Student: Which surface of the target does this binder cover?

Tutor: The target is a bacterial acyltransferase, and the 78-residue minibinder lies over a short helix near its N-terminus and the surrounding loops. All structures and outcomes here are computed predictions, untested by experiment.

Student: Here is the target: MVVGKDVYIDSSYGFAGFHSRQQPGLTLGESSGVYDRAAFVVGPLGRVNVGAFTVLNGTYIICDDRIDIGAHCLLSWGVVVTDNWCGERVSPAARRAALLATSKDPLRHPRATGGPRPVVIDDNVWVGFDSVILPGVRLGRGCIVGCKSVVYEDVPAYAVVAGDPARMIRGNLDPDDTDAARTTAIQDLTQLRRQS

And the starting binder: MTEEEHKRYTAMSSDEILEDHRKNLAYVKARVAGAEPAVIAKFEEAVDLYPKFKQNPYFPKEVLVMAMKEILEVKAKL

Folding the sequences together gives this model.
């Protein structure tokens, strides 16, 4: 694990599922923060990178291959970022047999036969609480994902998406816009959800 | 944990940190029953890190140092 200068980690609890044997299995960039027991559930081959000045606020990072999170990102409470589908649909008998075979393995975790597909979250991305970023997705620079969204497909830079499946609400935010313009976009997403 | 304690543990090996954590966890476990409810709750979140480290020697040293800080904070309130 590589930890940059002035990184904040609130508790060891979020690392209970950390099983990476990679060197490094996790990189936390300068002044990034792991808050409210944000969790790293990382398999033996998994590698996670978190850029500088990024906030993980009760976020669940589930990684069997690769998750890259850029700098200046805000990932809110209950967000799930996963590079792998949780298990495959099998019969109850097959599931019982698999669980019994691994019952004493402290490194056991769900696996999908299709293999993991890397996730990339570019710089300056905001992800609203309880949203899910699915395997193989790229979130483009400066994009905003509304609360309780499920992202199946890539999101363009500076786009605003929301819903399940997530779809574009707004596009092409001015890259020179102030934080006030981004704050307004978040407020609009909050109001839209109350109306839906 | 003081800044001096943090520097000391950061300079230690993972094995040395883990052994010191075990000793402090055992000390707190024997004494925590009479503590304030918030202190008991903080202790109940403590994880036995020995099985995790033994199964994965690449287990993050920074997490071992954080767990050491957490148990020393509980100990200080006993």
């Amino acid at each position: 694990m590589v930890v940059g200068k002035d990184v904040y980690i609130d508790s060891s609890y979020g690392f209970a599922g950390f099983h990476s044997r990679q060197q490094p299995g996790l990189t936390l960039g300068e002044s990034s923060g792991v808050y409210d027991r944000a969790a790293f559930v990382v398999g033996p081959l998994g590698r996670v990178n978190v850029g500088a000045f990024t906030v993980l606020n009760g976020t669940y990072i589930i990684c069997d291959d690769r998750i890259d999170i850029g700098a200046h990102c805000l990932l809110s409470w209950g967000v799930v970022v996963t590079d792998n589908w949780c298990g495959e649909r099998v019969s109850p008998a097959a599931r019982r047999a698999a669980l019994l075979a691994t019952s004493k393995d402290p490194l056991r975790h769900p696996r999908a036969t299709g293999g993991p597909r890397p996730v990339v979250i570019d710089d300056n991305v905001w992800v609203g609480f309880d949203s899910v970023i699915l395997p193989g997705v790229r979130l483009g620079r400066g994009c905003i994902v509304g609360c309780k969204s499920v992202v199946y497909e890539d999101v363009p830079a500076y786009a605003v998406v929301a819903g399940d499946p997530a779809r574009m609400i707004r596009g092409n935010l001015d890259p020179d816009d102030t934080d006030a313009a981004r704050t307004t976009a978040i407020q609009d997403l909050t109001q839209l959800r109350r109306q839906s | 944990m003081t800044e001096e304690e943090h520097k000391r543990y950061t300079a230690m090996s993972s094995d040395e940190i883990l052994e010191d954590h075990r000793k402090n966890l055992a000390y707190v476990k024997a004494r925590v029953a009479g503590a304030e409810p918030a202190v008991i709750a903080k202790f109940e979140e403590a994880v036995d890190l020995y099985p995790k480290f033994k199964q994965n020697p690449y287990f993050p040293k920074e997490v071992l140092v954080m767990a050491m800080k957490e148990i020393l904070e509980v100990k200080a309130k006993l």

The first mutant is E45K/E62A/V63M. Binder E45 forms a salt bridge with target R37, E62 rests on target V3, and V63 on S12 and F15. How does it fare?

Tutor: It scores below the start, with no reliable placement on the target. Lysine may repel R37, but the edits cannot be separated.

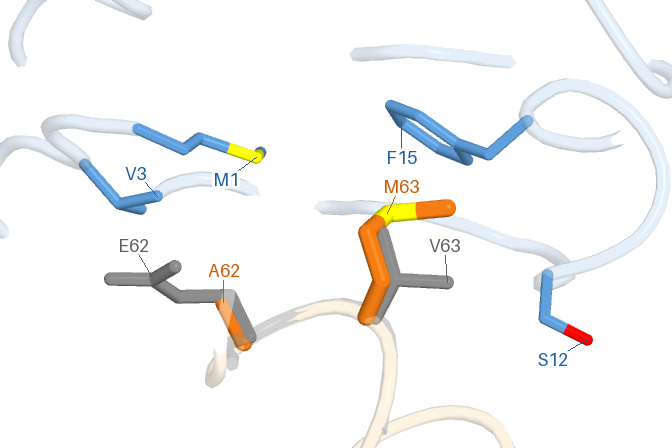
V63M/E62A overlaid on the earlier pose, with old side chains gray, new ones orange, and target M1, V3, S12 and F15 blue. In every panel, a dashed line is a polar contact in that particular model; the description keeps to bonds found in a majority of the models.

Student: What about L49Q/Q55A/M66L? L49 has no steady contact, Q55 grazes target R21 and L107, and M66 covers I9, S11 and S12.

Tutor: A large predicted gain makes this the running best. Q49 hydrogen-bonds to target S12, A55 meets L107, and L66 keeps I9 and S11. Binder F53 also gains target S12 and F15, and binder E45 gains Y13, suggesting that the binder's third helix seats more closely.

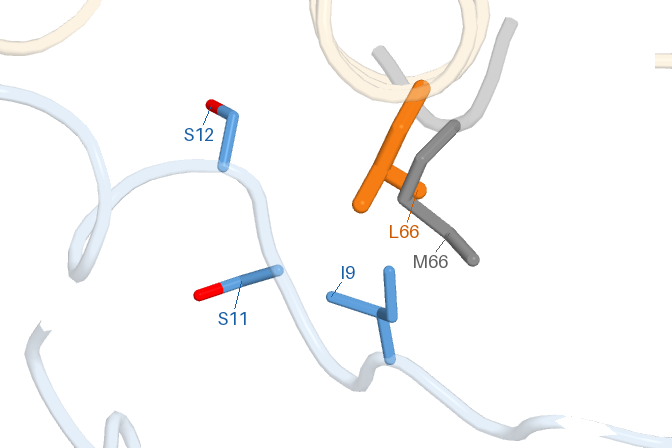
M66L beside target I9, S11 and S12.

Student: N56T/P60V changes a binder loop, where N56 hydrogen-bonds to the backbone of target F18 and S20, and P60 lies against M1 and F18.

Tutor: The calculation strongly disfavors it and finds no dependable pose. The loop may need asparagine's amide, proline's rigidity, or both.

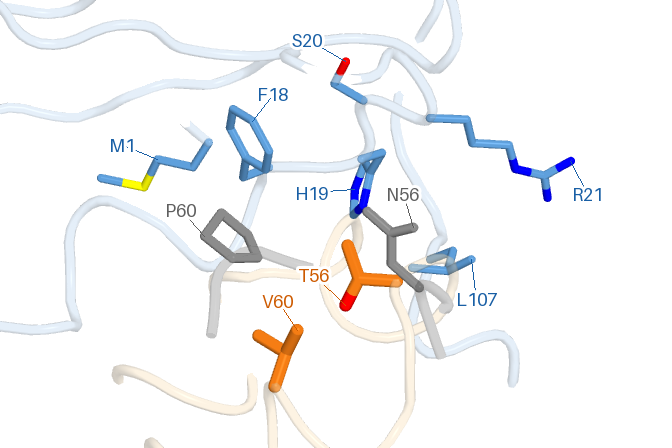
N56T/P60V overlaid on the earlier pose, with target M1, F18, S20 and R21.

Student: And A46L/Q49V? A46 lacks a steady partner, while Q49 bonds to target S12.

Tutor: It scores above the running best, and both edits carry forward. L46 brushes target S12, and V49 sits against Y13 and A16. Nonpolar packing there may be worth more than the hydrogen bond.

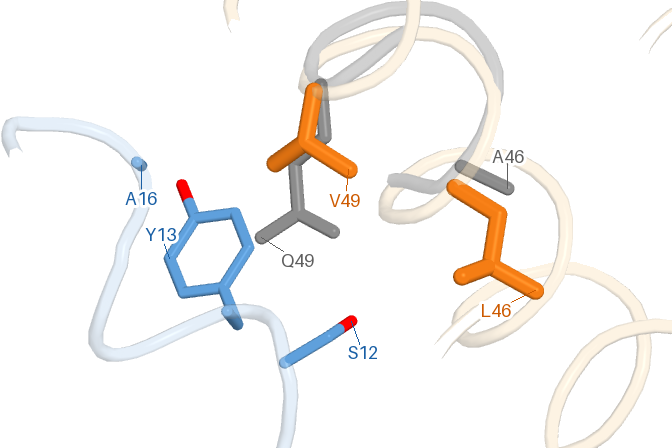
A46L/Q49V beside target S12, Y13 and A16.

Student: In S14K/V49L/F59M, S14 has no steady contact, V49 meets target Y13 and A16, and F59 leans on F15 and F18.

Tutor: This is favored and becomes the running best. L49, the starting residue again, keeps valine's partners, M59 only skims phenylalanine's, and K14 finds none. Binder E70 gains a hydrogen bond to target S11. Leucine may fill its site better, though no edit is isolated.

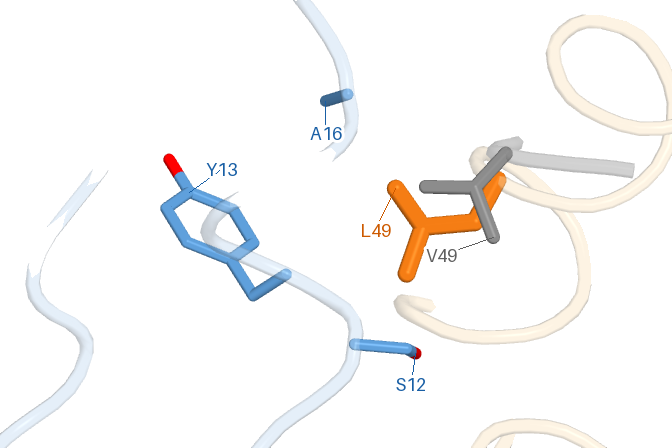
V49L beside target S12, Y13 and A16.

Student: What of K52M/F53T/V63L? K52 touches target P106, F53 covers S12 and F15, and V63 also meets F15.

Tutor: The predicted loss is large. M52 shifts to target A16 and L63 adds M1, but T53 has no steady contact. Losing the aromatic ring is a plausible cause.

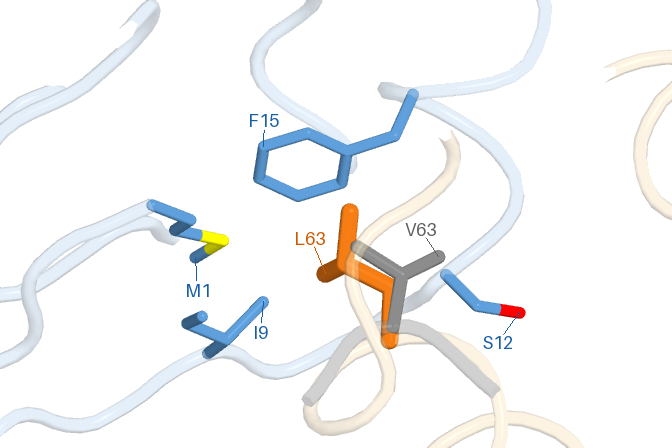
V63L beside target M1, I9, S12 and F15.

Student: L46V/E62L alters light contacts, those of L46 with target S12 and of E62 with M1 and V3.

Tutor: It scores below the running best. L62 settles against target V3, while V46 loses S12 and binder E70 packs less against S11. Those losses may outweigh the new packing.

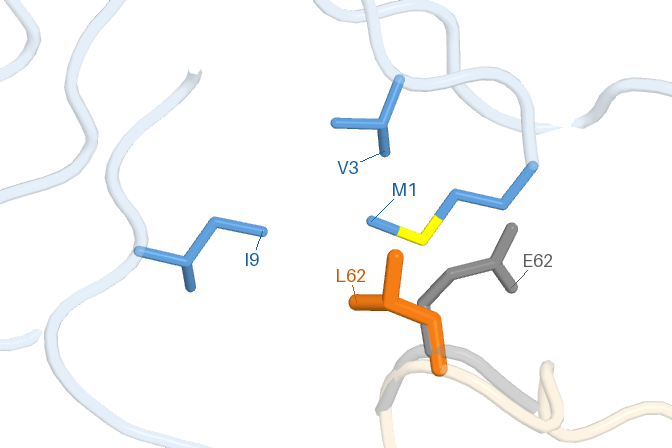
E62L beside target M1, V3 and I9.

Student: How about N24E/K52L? N24 makes no steady contact, and K52 lies on target P106.

Tutor: The result is level, so the running best stays. E24 has no partner either, and L52 trades target P106 for A16, apparently an even exchange.

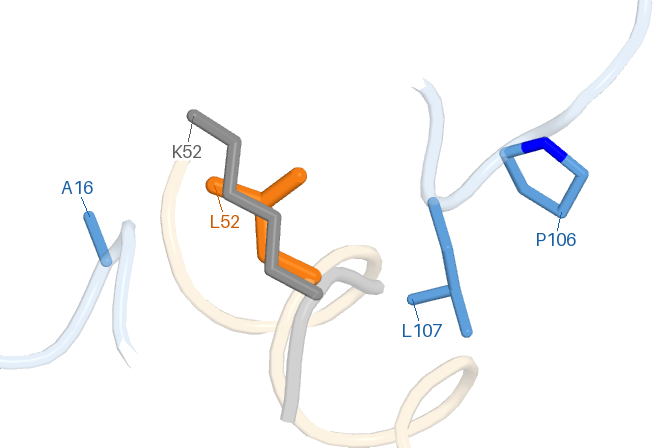
K52L beside target A16, P106 and L107.

Student: With F53P/A55F, the old F53 covers target S12 and F15, and A55 sits against P106 and L107.

Tutor: It is heavily disfavored, and its placement is uncertain. Proline removes the ring and probably distorts the helix, while phenylalanine at 55 may crowd the target loop.

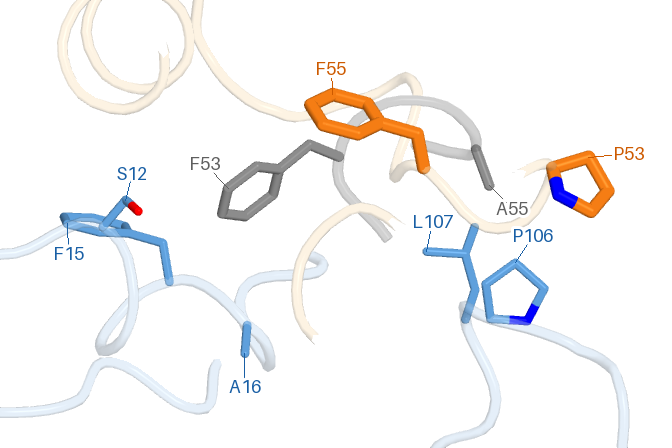
F53P/A55F overlaid on the earlier pose, with target S12, F15, P106 and L107.

Student: And V32I/A67N? V32 has no steady partner, and A67 just reaches target S12.

Tutor: Essentially a tie, so neither edit is kept. N67 hydrogen-bonds to target S12 while binder F53 loses F15, and the two effects may cancel.

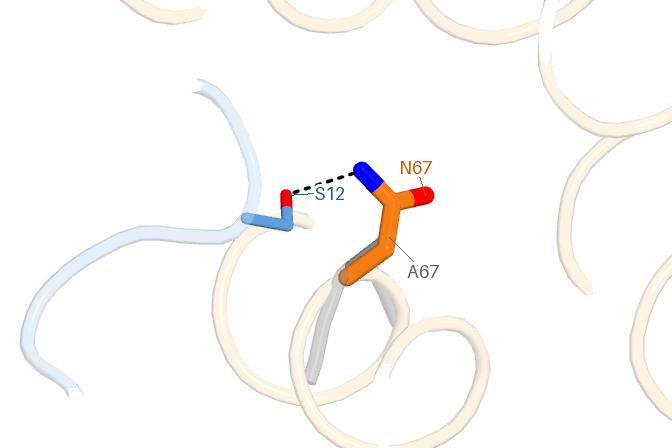
A67N beside target S12.

Student: In D20E/L49N/M59I, D20 lacks a steady contact, L49 rests on target Y13 and A16, and M59 grazes F15 and F18.

Tutor: It scores far below the running best, without a trustworthy pose. A short polar asparagine may suit leucine's site poorly, though branching at 59 could also matter.

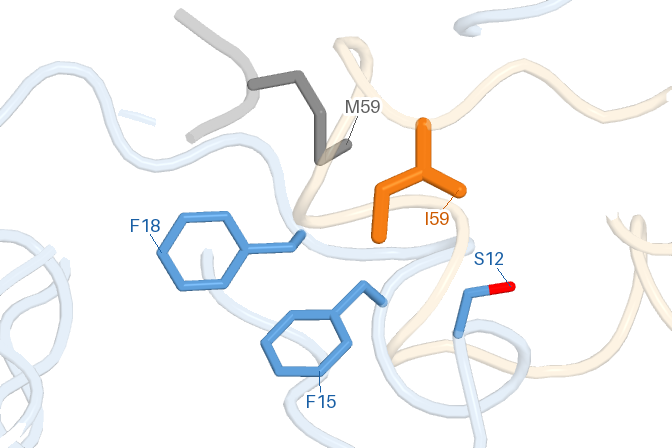
M59I overlaid on the earlier pose, with target S12, F15 and F18.

Student: What does K42E/L49F do? K42 is near the like charge of target R37, and L49 lies on Y13 and A16.

Tutor: It brings a large predicted loss. E42 finds no partner, and F49 moves onto target S12 and F15, which binder F53 loses. The bulky ring seems to shift the pose, outweighing any relief of repulsion.

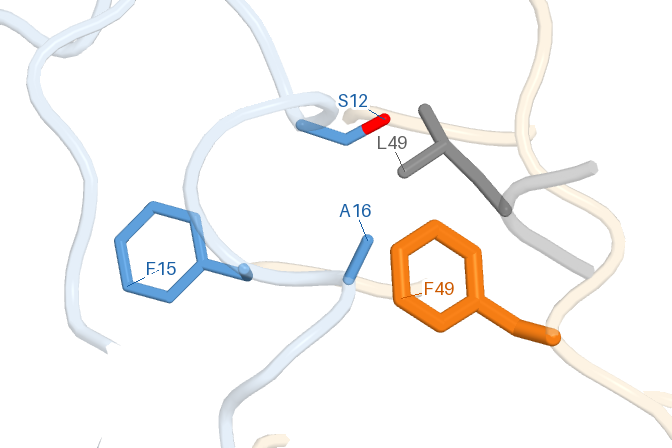
L49F with the old binder overlaid on the new pose, beside target S12, F15 and A16.

Student: Take K42Q/A55G/E70Y. K42 is near target R37, A55 meets P106 and L107, and E70 hydrogen-bonds to S11 and S12.

Tutor: The calculation disfavors it sharply. Q42 has no steady contact, G55 hardly reaches alanine's partners, and Y70 bonds instead to the backbone of target I9 and D10. The lost serine bonds and glycine's flexibility are both plausible costs.

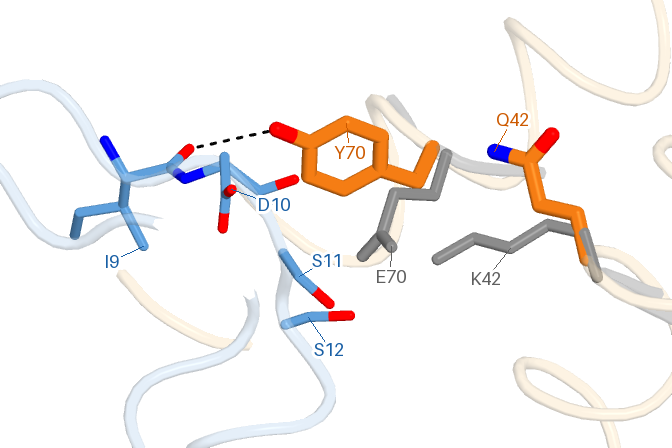
K42Q/E70Y with target I9, D10, S11 and S12.

Student: And E45S/P51V? E45 lies against target Y13 and pairs with R37, while P51 brushes P106.

Tutor: That is a large predicted loss, with no clear pose. Serine cannot form the salt bridge, although replacing proline may also reshape the helix.

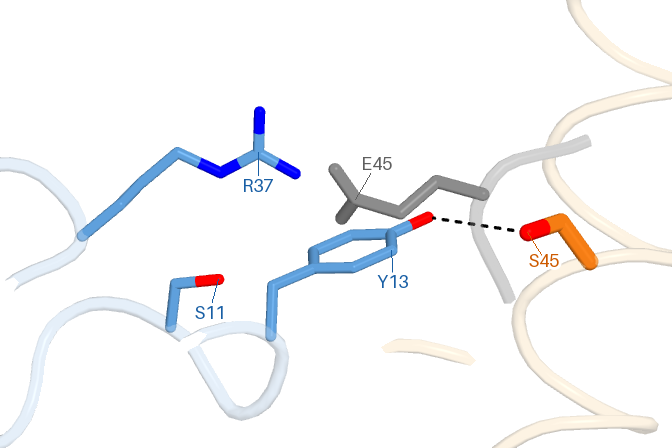
E45S with target S11, Y13 and R37.

Student: For L49N/K52I/A67H, L49 contacts target Y13 and A16, K52 touches P106, and A67 skims S12.

Tutor: It is disfavored. I52 moves to target A16 and H67 hydrogen-bonds to S12, but N49 only grazes Y13 and A16, and binder F53 loses F15. Thinner packing at 49 is again a likely contributor.

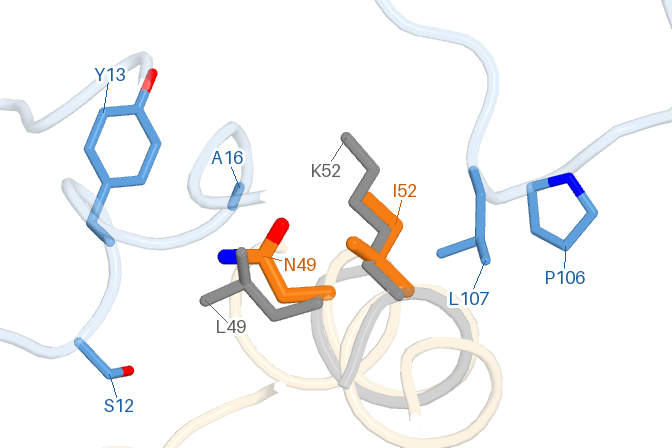
L49N/K52I beside target S12, Y13, A16 and P106.

Student: What about L46M/K52R/F53I? L46 brushes target S12, K52 meets P106, and F53 spans S12 and F15.

Tutor: It scores far below the running best. M46 loses contact, R52 scarcely reaches target A16, and I53 keeps only S12. Isoleucine probably cannot replace the broad ring, even with binder M59 now against F15.

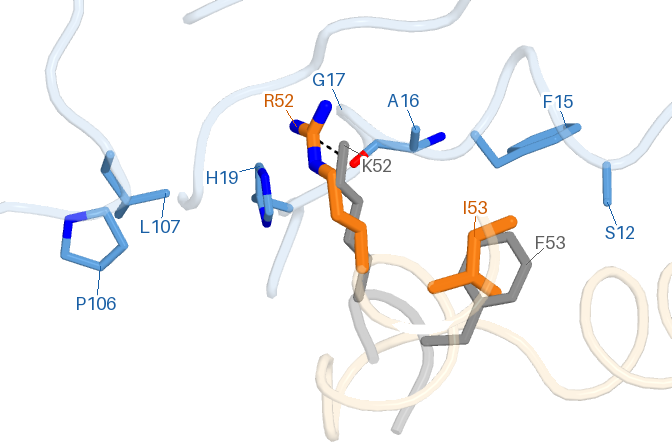
K52R/F53I beside target S12, F15, A16 and P106.

Student: And E45D/A55W? E45 engages target Y13 and R37, and A55 sits on P106 and L107.

Tutor: This is a predicted loss, although both new residues keep those partners. Binder F53 loses target F15, but that also happens in the V32I/A67N tie, so the contacts do not clearly explain it.

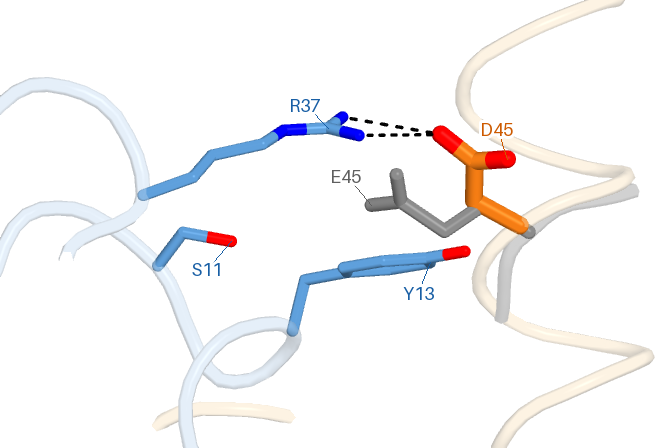
E45D beside target S11, Y13 and R37.

Student: Which design is best overall?

Tutor: The one reached with S14K/V49L/F59M. It scores far above the start, differs from it by S14K/A46L/Q55A/F59M/M66L, and has a confidently predicted interface. Its sequence is: MTEEEHKRYTAMSKDEILEDHRKNLAYVKARVAGAEPAVIAKFEELVDLYPKFKANPYMPKEVLVLAMKEILEVKAKL

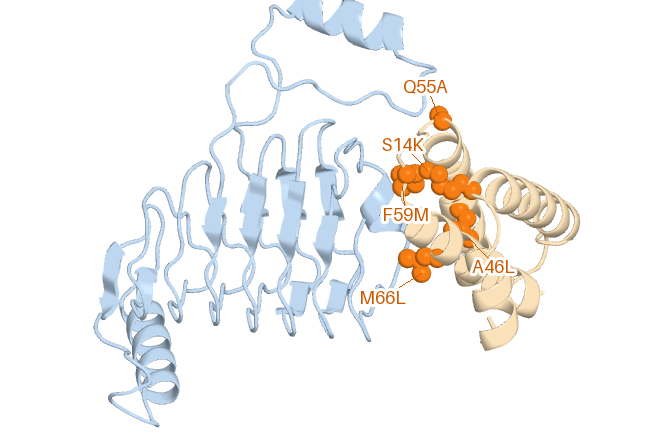
The final complex, with the target pale blue, the binder pale orange, and side chains that differ from the start as orange spheres.

Student: So what does this target want from a binder?

Tutor: The edits come in groups, so each preference is an inference. The predictions favor a nonpolar center on the target's short helix: a medium aliphatic side chain at binder 49 against Y13 and A16, and phenylalanine at 53 against S12 and F15. Around it, they favor a small alanine at 55 against target P106 and L107, valine at 63 on F15, and leucine at 66 by I9.

They also favor keeping the polar anchors: glutamate at 45 for target R37, glutamate at 70 for S11 and S12, and asparagine at 56 for the F18 backbone, with proline at 60 in the same loop. Position 52 tolerates leucine, and 67 asparagine. Mutants that remove those anchors, replace F53, put asparagine or phenylalanine at 49, or put glycine or a large ring at 55 are all disfavored.